# Tuning an antibody Fv against a RelE/ParE family toxin

The target is a type II toxin-antitoxin system RelE/ParE family toxin from Pseudomonadota: MEIQWTQKAQDDLERIYRFACQYSRQHADNVLERLLIGTSGLADHPRIGVSQIRYEPREVRKILFDDYDVHYEIQRDTIYIVDLWHTREDR

The starting binder is an antibody Fv: VH: EVQLVQSGAEVKKPGSSVKVSCKASGYTFADYYISWVRQAPGQGLEWMGVILPSANFINYAQKFQGRVTITADESTSTAYMELSSLRSEDTAVYYCARSPRDRFYRLDYWGQGTLVTVSS VL: NFMLTQPHSVSESPGKTVTISCTRSSGDIGYLGVQWYQQRPGSAPTTVIYEDTKRPSGVPDRFSGSIDSSSNSASLTISGLKTEDEADYYCQSRGVGGIEVVFGGGTKLTVL

The Fv sits against a helical face of the toxin. Its light chain meets target E14, Y17, C21, R25 and D29, its heavy chain meets target E33, I37 and S40, and both touch target L36. Residues are numbered sequentially along each chain, not by an antibody scheme.

Every structure and outcome here comes from computational prediction, not from an assay. Each variant is built on the best design so far and compared with it.

## 1. Light-chain D52->Q

Does light-chain D52->Q improve or worsen predicted binding? It worsens it sharply. In CDR-L2, D52 forms a salt bridge with target R25. Glutamine is polar but uncharged, and with it the Fv has no reliable placement on the toxin. The charge pair probably acts as an anchor, and D52 stays.

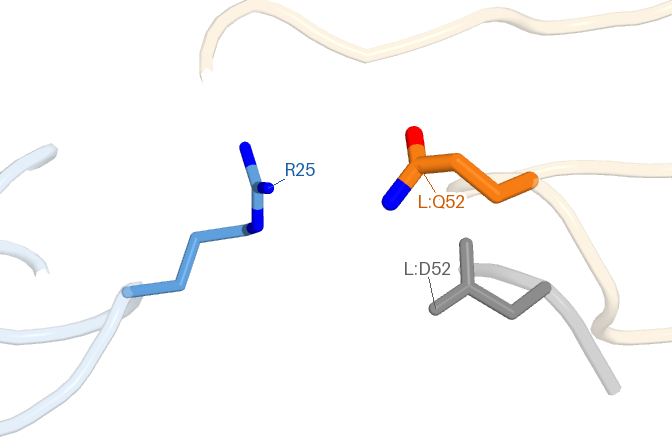
Light-chain D52->Q beside target R25, with the old side chain gray, the new one orange and the target's residues blue. Here and below, any dashes link polar atoms that lie close in one sampled model; only those that persist from model to model count as bonds in the text.

## 2. Heavy-chain Y33->V / light-chain R94->L

What's the call on heavy-chain Y33->V / light-chain R94->L: keep, cut or indifferent? Cut, as predicted binding is far worse. Y33 in CDR-H1 hydrogen-bonds to target E33. R94 in CDR-L3 lies against target Y17, hydrogen-bonds to it and pairs with target D29.

Valine and leucine cannot make those polar contacts, and the modelled complex becomes uncertain. The loss cannot be divided between the two mutations.

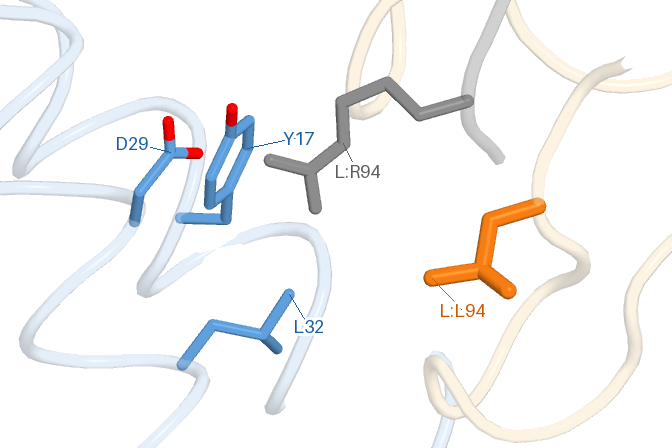
Light-chain R94->L with target Y17, D29 and L32.

## 3. Light-chain Y31->F

Does light-chain Y31->F give better predicted affinity than the best design so far? No, poorer. Y31 in CDR-L1 rests on target C21, and its backbone hydrogen-bonds to target R25. Phenylalanine could in principle do both, yet the variant finds no convincing pose. The contacts don't explain why the hydroxyl matters.

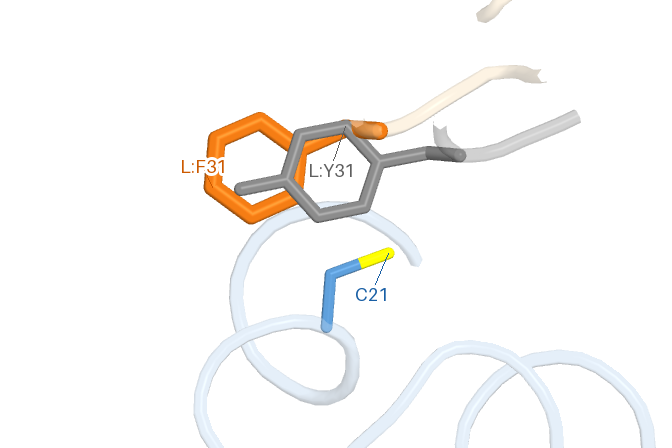
Light-chain Y31->F next to target C21.

## 4. Heavy-chain Y33->F

Suppose heavy-chain Y33->F is introduced. Is binding predicted to drop? No, it stays about level. Removing the hydroxyl ends the hydrogen bond to target E33, and the Fv shifts so that the ring meets target L36.

In this pose, heavy-chain L52 also reaches target L36, heavy-chain N56 bonds to the backbone of target I3, and heavy-chain F57 trades target S40 for W5. Light-chain I99 leaves target L36. The new contacts may offset the lost ones, but with no net gain, Y33 stays.

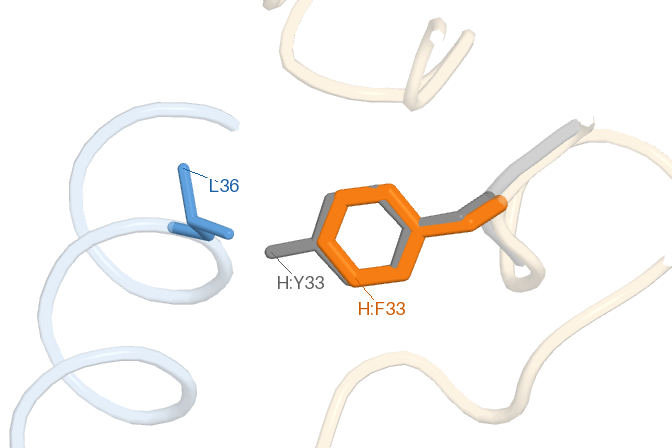
Heavy-chain Y33->F near target L36, with the old binder laid onto the new pose.

## 5. Heavy-chain F57->H

Would ordering heavy-chain F57->H get you a better binder? No, the prediction is a much worse one. F57 in CDR-H2 covers target L36 and S40, whereas the histidine variant has no dependable pose. A smaller, more polar ring is probably a poor partner for the greasy leucine.

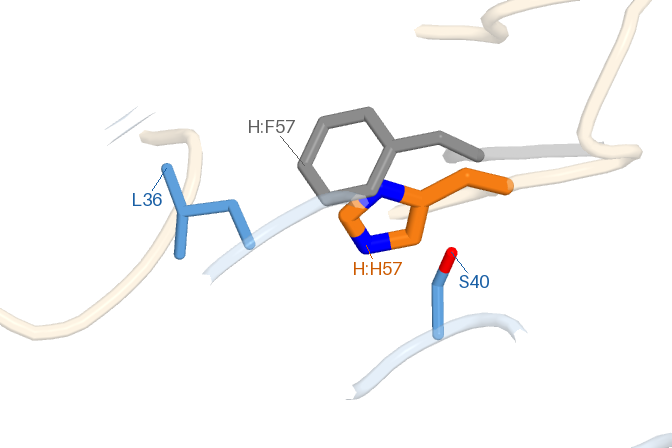
Heavy-chain F57->H with target L36 and S40.

## 6. Light-chain L32->Y

Does light-chain L32->Y help or hurt predicted binding? It helps. The CDR-L1 leucine touches only target Y17. Tyrosine keeps that contact and extends to target E14, packing against it and forming a hydrogen bond. In CDR-H3, heavy-chain F104 and Y105 also settle against target L32 and D29, respectively.

A longer side chain with a polar tip seems to suit a spot bordered by both a ring and a carboxylate. This mutation is carried forward.

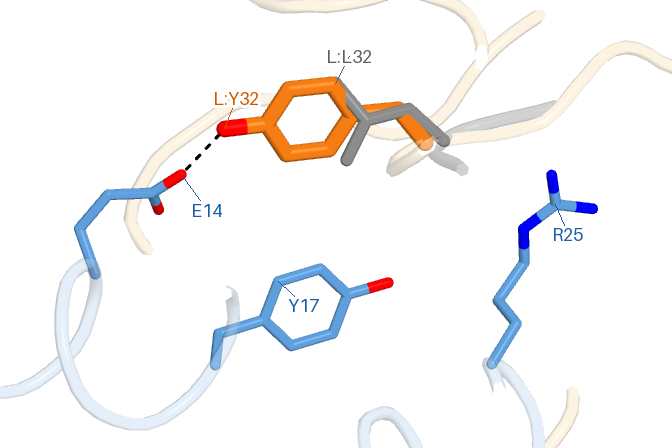
Light-chain L32->Y among target E14, Y17 and R25.

## 7. Heavy-chain R103->K

Is heavy-chain R103->K one to keep, cut or shrug at? Shrug, since predicted binding is flat. R103 in CDR-H3 hydrogen-bonds to target Q26. Lysine preserves that bond and adds a salt bridge to target D29. Pairing charges means stripping away some of their water, which may cancel the benefit here. Arginine stays.

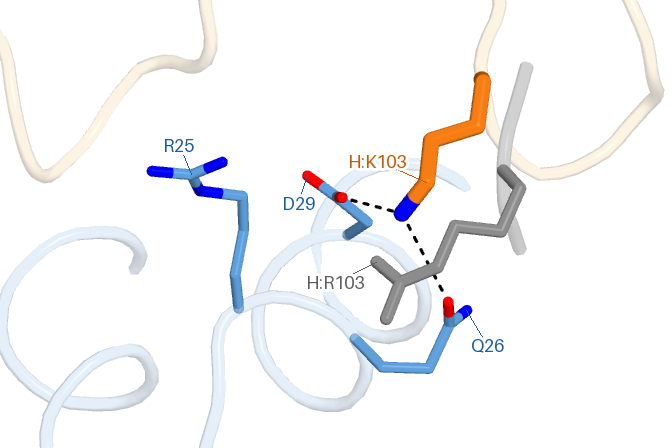
Heavy-chain R103->K with target R25, Q26 and D29.

## 8. Heavy-chain Y105->F

Does heavy-chain Y105->F raise the computed affinity? No, it is about equal. Y105 leans on target D29 and hydrogen-bonds to it, while phenylalanine makes no lasting contact. Nearby, heavy-chain D102 picks up a hydrogen bond to target N30, possibly making up the difference. The mutation is not adopted.

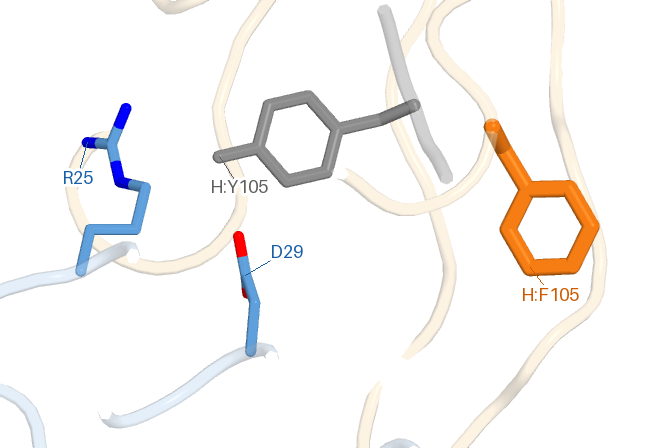
Heavy-chain Y105->F near target R25 and D29.

## 9. Heavy-chain R103->S

With heavy-chain R103->S in place, is binding predicted to fall? No, it holds about steady. The short serine gives up the hydrogen bond to target Q26, and heavy-chain F104 comes off target L32. Since arginine, lysine and serine fare alike, this position appears to contribute little. The best design so far is unchanged.

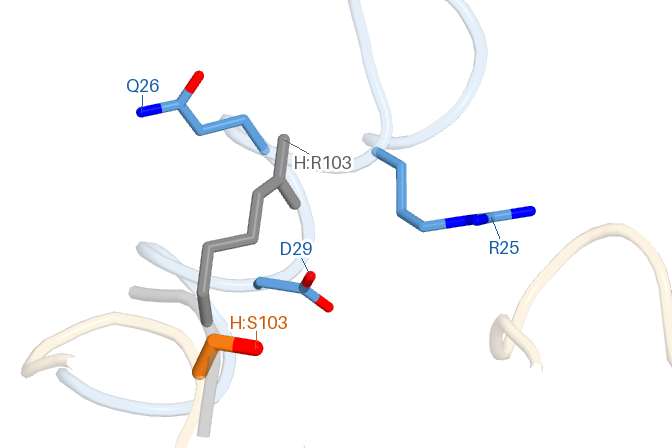
Heavy-chain R103->S with target R25, Q26 and D29.

## 10. Light-chain R94->F

Would light-chain R94->F be expected to make a better binder? Yes, it would. In the best design so far, R94 forms a salt bridge with target E14 and lies against target Y17 and L32. Phenylalanine retains only the Y17 contact. Its neighbor, light-chain V96, gains packing on target Y17 and L32, while heavy-chain F104 loses its contact with that leucine.

Nonpolar packing around target Y17 seems to be worth more here than the charge pair. F94 joins the design.

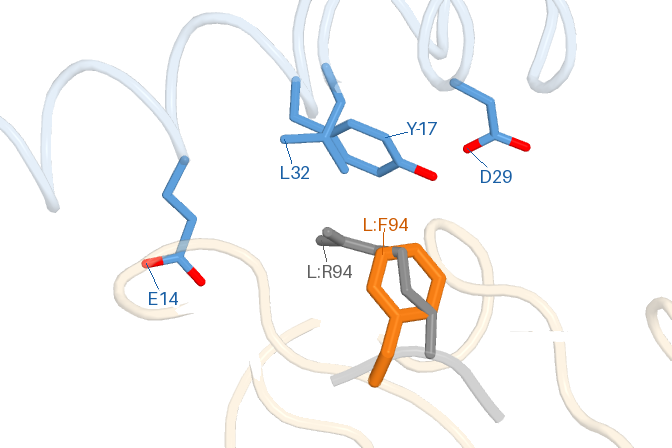
Light-chain R94->F among target E14, Y17, D29 and L32.

## 11. Light-chain E51->W

Does light-chain E51->W strengthen or weaken modelled binding? Neither; it looks neutral. E51 in CDR-L2 only grazes target R25. Tryptophan lays its broad ring against that arginine, but the backbone of light-chain Y31 loses its hydrogen bond to the same residue. The trade may simply be even, and E51 remains.

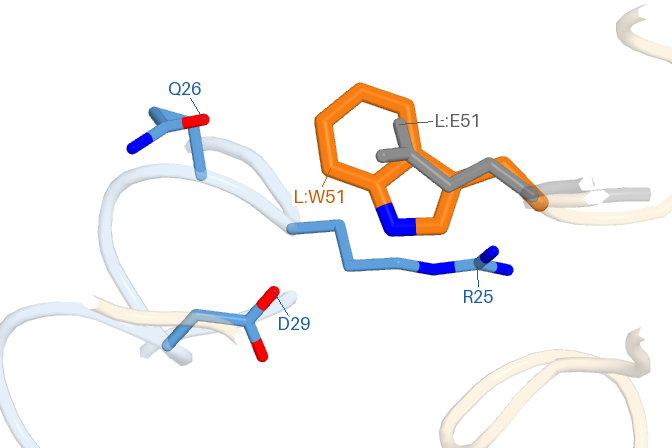
Light-chain E51->W beside target R25, Q26 and D29.

## 12. Heavy-chain F57->Y

Keep, cut or indifferent on heavy-chain F57->Y? Keep, because predicted binding improves. Both rings cover target L36, I37 and S40, so the contacts don't account for the gain. One possibility is that tyrosine preserves the packing while presenting a more water-friendly edge. Y57 is carried forward.

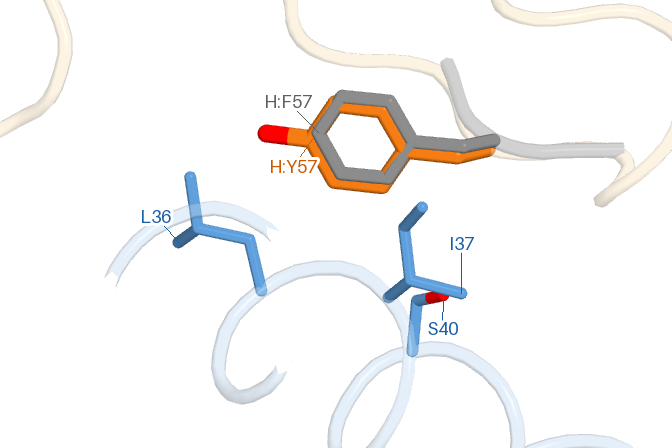
Heavy-chain F57->Y with target L36, I37 and S40.

## 13. Heavy-chain Y57->F / light-chain G97->E

Does heavy-chain Y57->F / light-chain G97->E beat the best design so far on predicted affinity? No, it is poorer. Back as phenylalanine, heavy-chain position 57 holds target L36 and S40 but loses I37. G97 in CDR-L3 hardly reaches target Q10 and E14. Glutamate there packs against Q10 and hydrogen-bonds to target Q7, but puts its negative charge near E14. Light-chain F94 also gains contact with target L32.

Undoing the favorable tyrosine probably costs something, and charge repulsion may add to it, though the glutamate's own effect is not isolated. Neither mutation is kept.

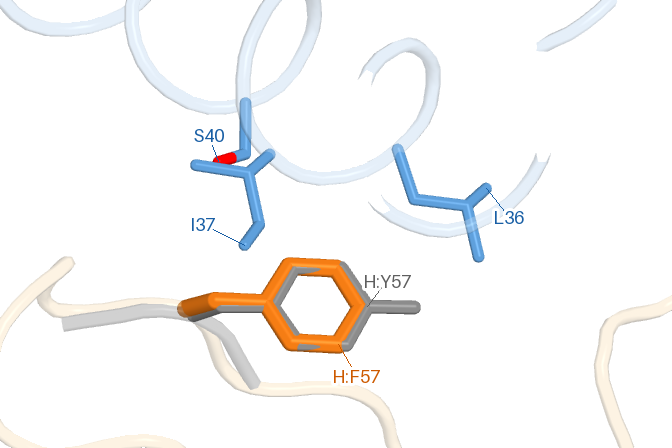
Heavy-chain Y57->F with target L36, I37 and S40.

## 14. Light-chain F94->T

If light-chain F94->T goes in, is binding predicted to drop? Yes, steeply. Phenylalanine rests on target Y17, whereas threonine has no consistent contact with the toxin. Light-chain V96 also slips off target L32, and a new bond from the backbone of light-chain Y31 to target Y17 does not rescue the variant. Threonine is probably too small to support this hydrophobic cluster, and F94 stays.

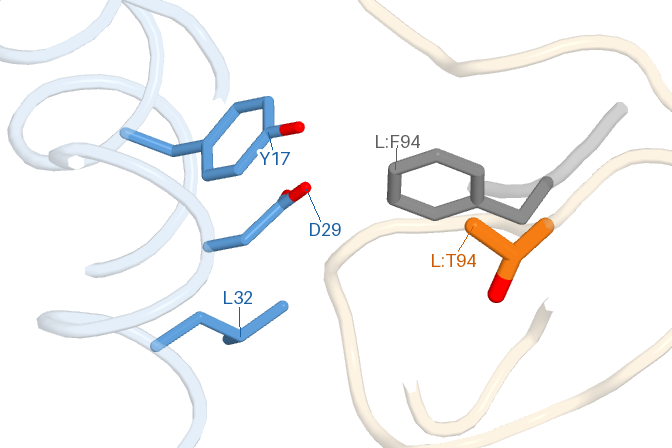
Light-chain F94->T near target Y17, D29 and L32.

## 15. Light-chain G97->K

Would ordering light-chain G97->K buy a better binder? No, the prediction is an equivalent one. Where glycine only brushes the surface, lysine stretches along target Q10, D11 and E14 and forms salt bridges with both acids. The backbone of light-chain G98 gains a hydrogen bond to target Q10, while light-chain V96 loses target L13.

The charges match, but pinning down a flexible lysine and giving up a nonpolar contact may use up the benefit. Glycine stays.

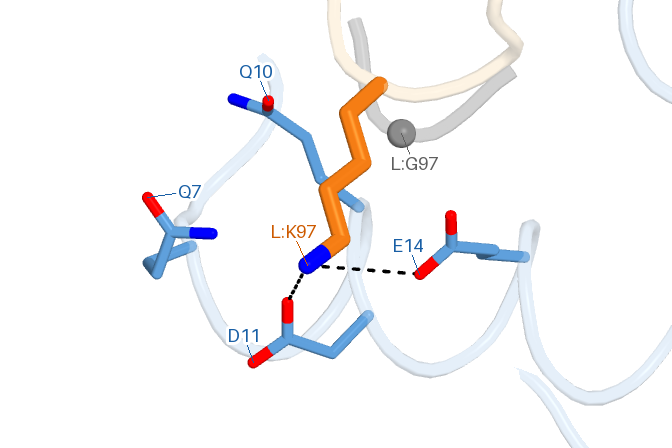
Light-chain G97->K with target Q7, Q10, D11 and E14.

## 16. Heavy-chain Y33->F

On the present design, does heavy-chain Y33->F improve or worsen predicted binding? It worsens it greatly. Y33 both touches target E33 and hydrogen-bonds to it, while phenylalanine holds on to nothing. Heavy-chain D102 also loses its backbone bond to target E33, and its charge is no longer close to that acid.

The same mutation is neutral in variant 4, where the Fv shifts and finds other contacts. No such replacements appear here, which may explain the difference: a mutation tolerated in one design can be costly in another. Y33 is retained.

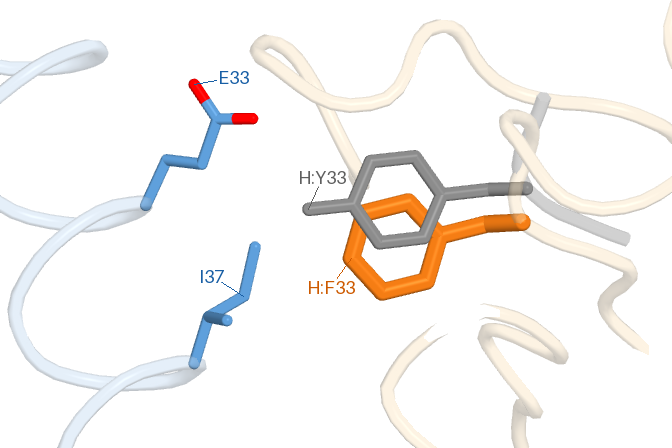
Heavy-chain Y33->F beside target E33 and I37.

## 17. Heavy-chain Y57->D / light-chain D52->K

What's the verdict on heavy-chain Y57->D / light-chain D52->K: keep, cut or indifferent? Cut; computed binding is far weaker. Beforehand, Y57 covers target L36, I37 and S40, and D52 pairs with target R25. Afterward, the Fv cannot be placed with any certainty.

Aspartate brings a charge to a largely nonpolar patch, and lysine would face another positive residue. Either or both could be responsible.

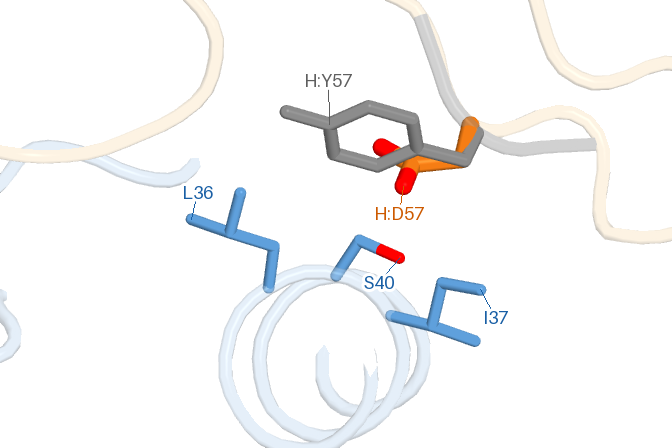
Heavy-chain Y57->D with target L36, I37 and S40, the variant laid onto the earlier design's pose.

## 18. Heavy-chain D102->A / light-chain G33->A

Does heavy-chain D102->A / light-chain G33->A give higher predicted affinity than the best design so far? Yes, it does. D102 in CDR-H3 touches target N30 and bonds through its backbone to target E33, which leaves two negative side chains close together. Alanine keeps both contacts without the charge. In CDR-L1, G33 scarcely meets target R25, while alanine's methyl group packs against it.

Target E14 gains packing from light-chain Y32 and a backbone hydrogen bond from light-chain G97, though heavy-chain Y57 lets go of target I37 and S40. Less repulsion and a snugger fit are both plausible, but neither mutation is tested alone. Both are kept.

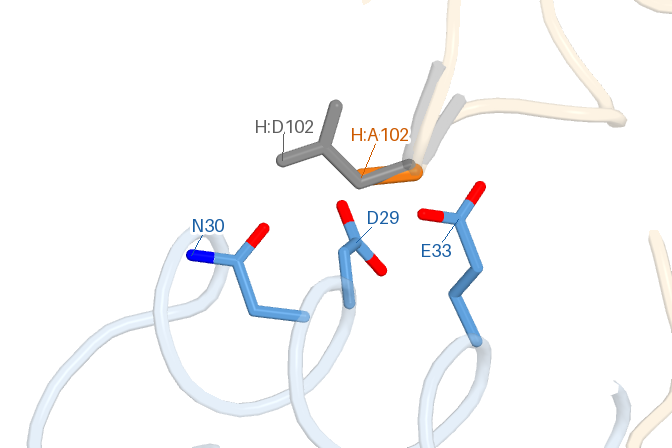
Heavy-chain D102->A with target D29, N30 and E33.

## The final design

Variant 18 is the best overall. It carries heavy-chain F57->Y / D102->A and light-chain L32->Y / G33->A / R94->F. It is predicted to bind far better than the start, and its interface is modelled with confidence.

Its sequence is: VH: EVQLVQSGAEVKKPGSSVKVSCKASGYTFADYYISWVRQAPGQGLEWMGVILPSANYINYAQKFQGRVTITADESTSTAYMELSSLRSEDTAVYYCARSPRARFYRLDYWGQGTLVTVSS VL: NFMLTQPHSVSESPGKTVTISCTRSSGDIGYYAVQWYQQRPGSAPTTVIYEDTKRPSGVPDRFSGSIDSSSNSASLTISGLKTEDEADYYCQSFGVGGIEVVFGGGTKLTVL

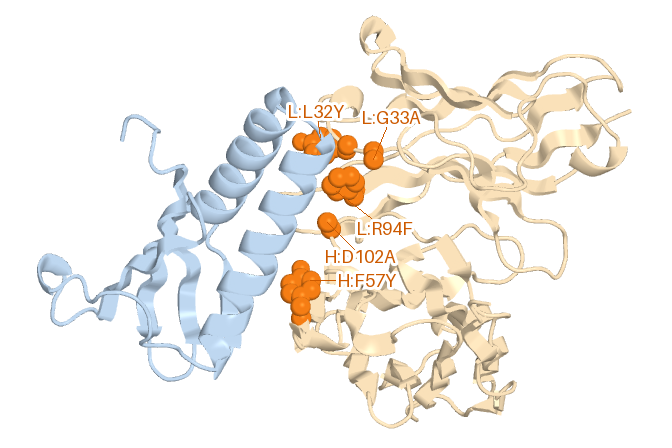
The whole final complex, with the target pale blue, the binder pale orange and the side chains that differ from the start as orange spheres.

## What this target wants from a binder

Around target Y17, the predictions favor aromatic packing: phenylalanine at light-chain 94, supported by light-chain V96, and tyrosine at light-chain 32, which also hydrogen-bonds to target E14. Tyrosine is preferred to phenylalanine at light-chain 31, against target C21, and at heavy-chain 57, against target L36.

Two charged target residues appear to anchor the rest. Target R25 is best served by the negative charge of light-chain D52, and target E33 by the hydroxyl of heavy-chain Y33, joined in the final model by a salt bridge from heavy-chain R101. Beside these anchors, small neutral alanines at light-chain 33 and heavy-chain 102 are favored as a pair.

The predictions argue against removing the acid at light-chain 52, putting a small polar residue at light-chain 94, or replacing the large ring at heavy-chain 57 with something smaller and more polar. More tentatively, they discourage acids close to target E14 or E33. Extra contacts from heavy-chain 103, light-chain 51 or light-chain 97 bring no predicted gain, even when they are well-matched salt bridges.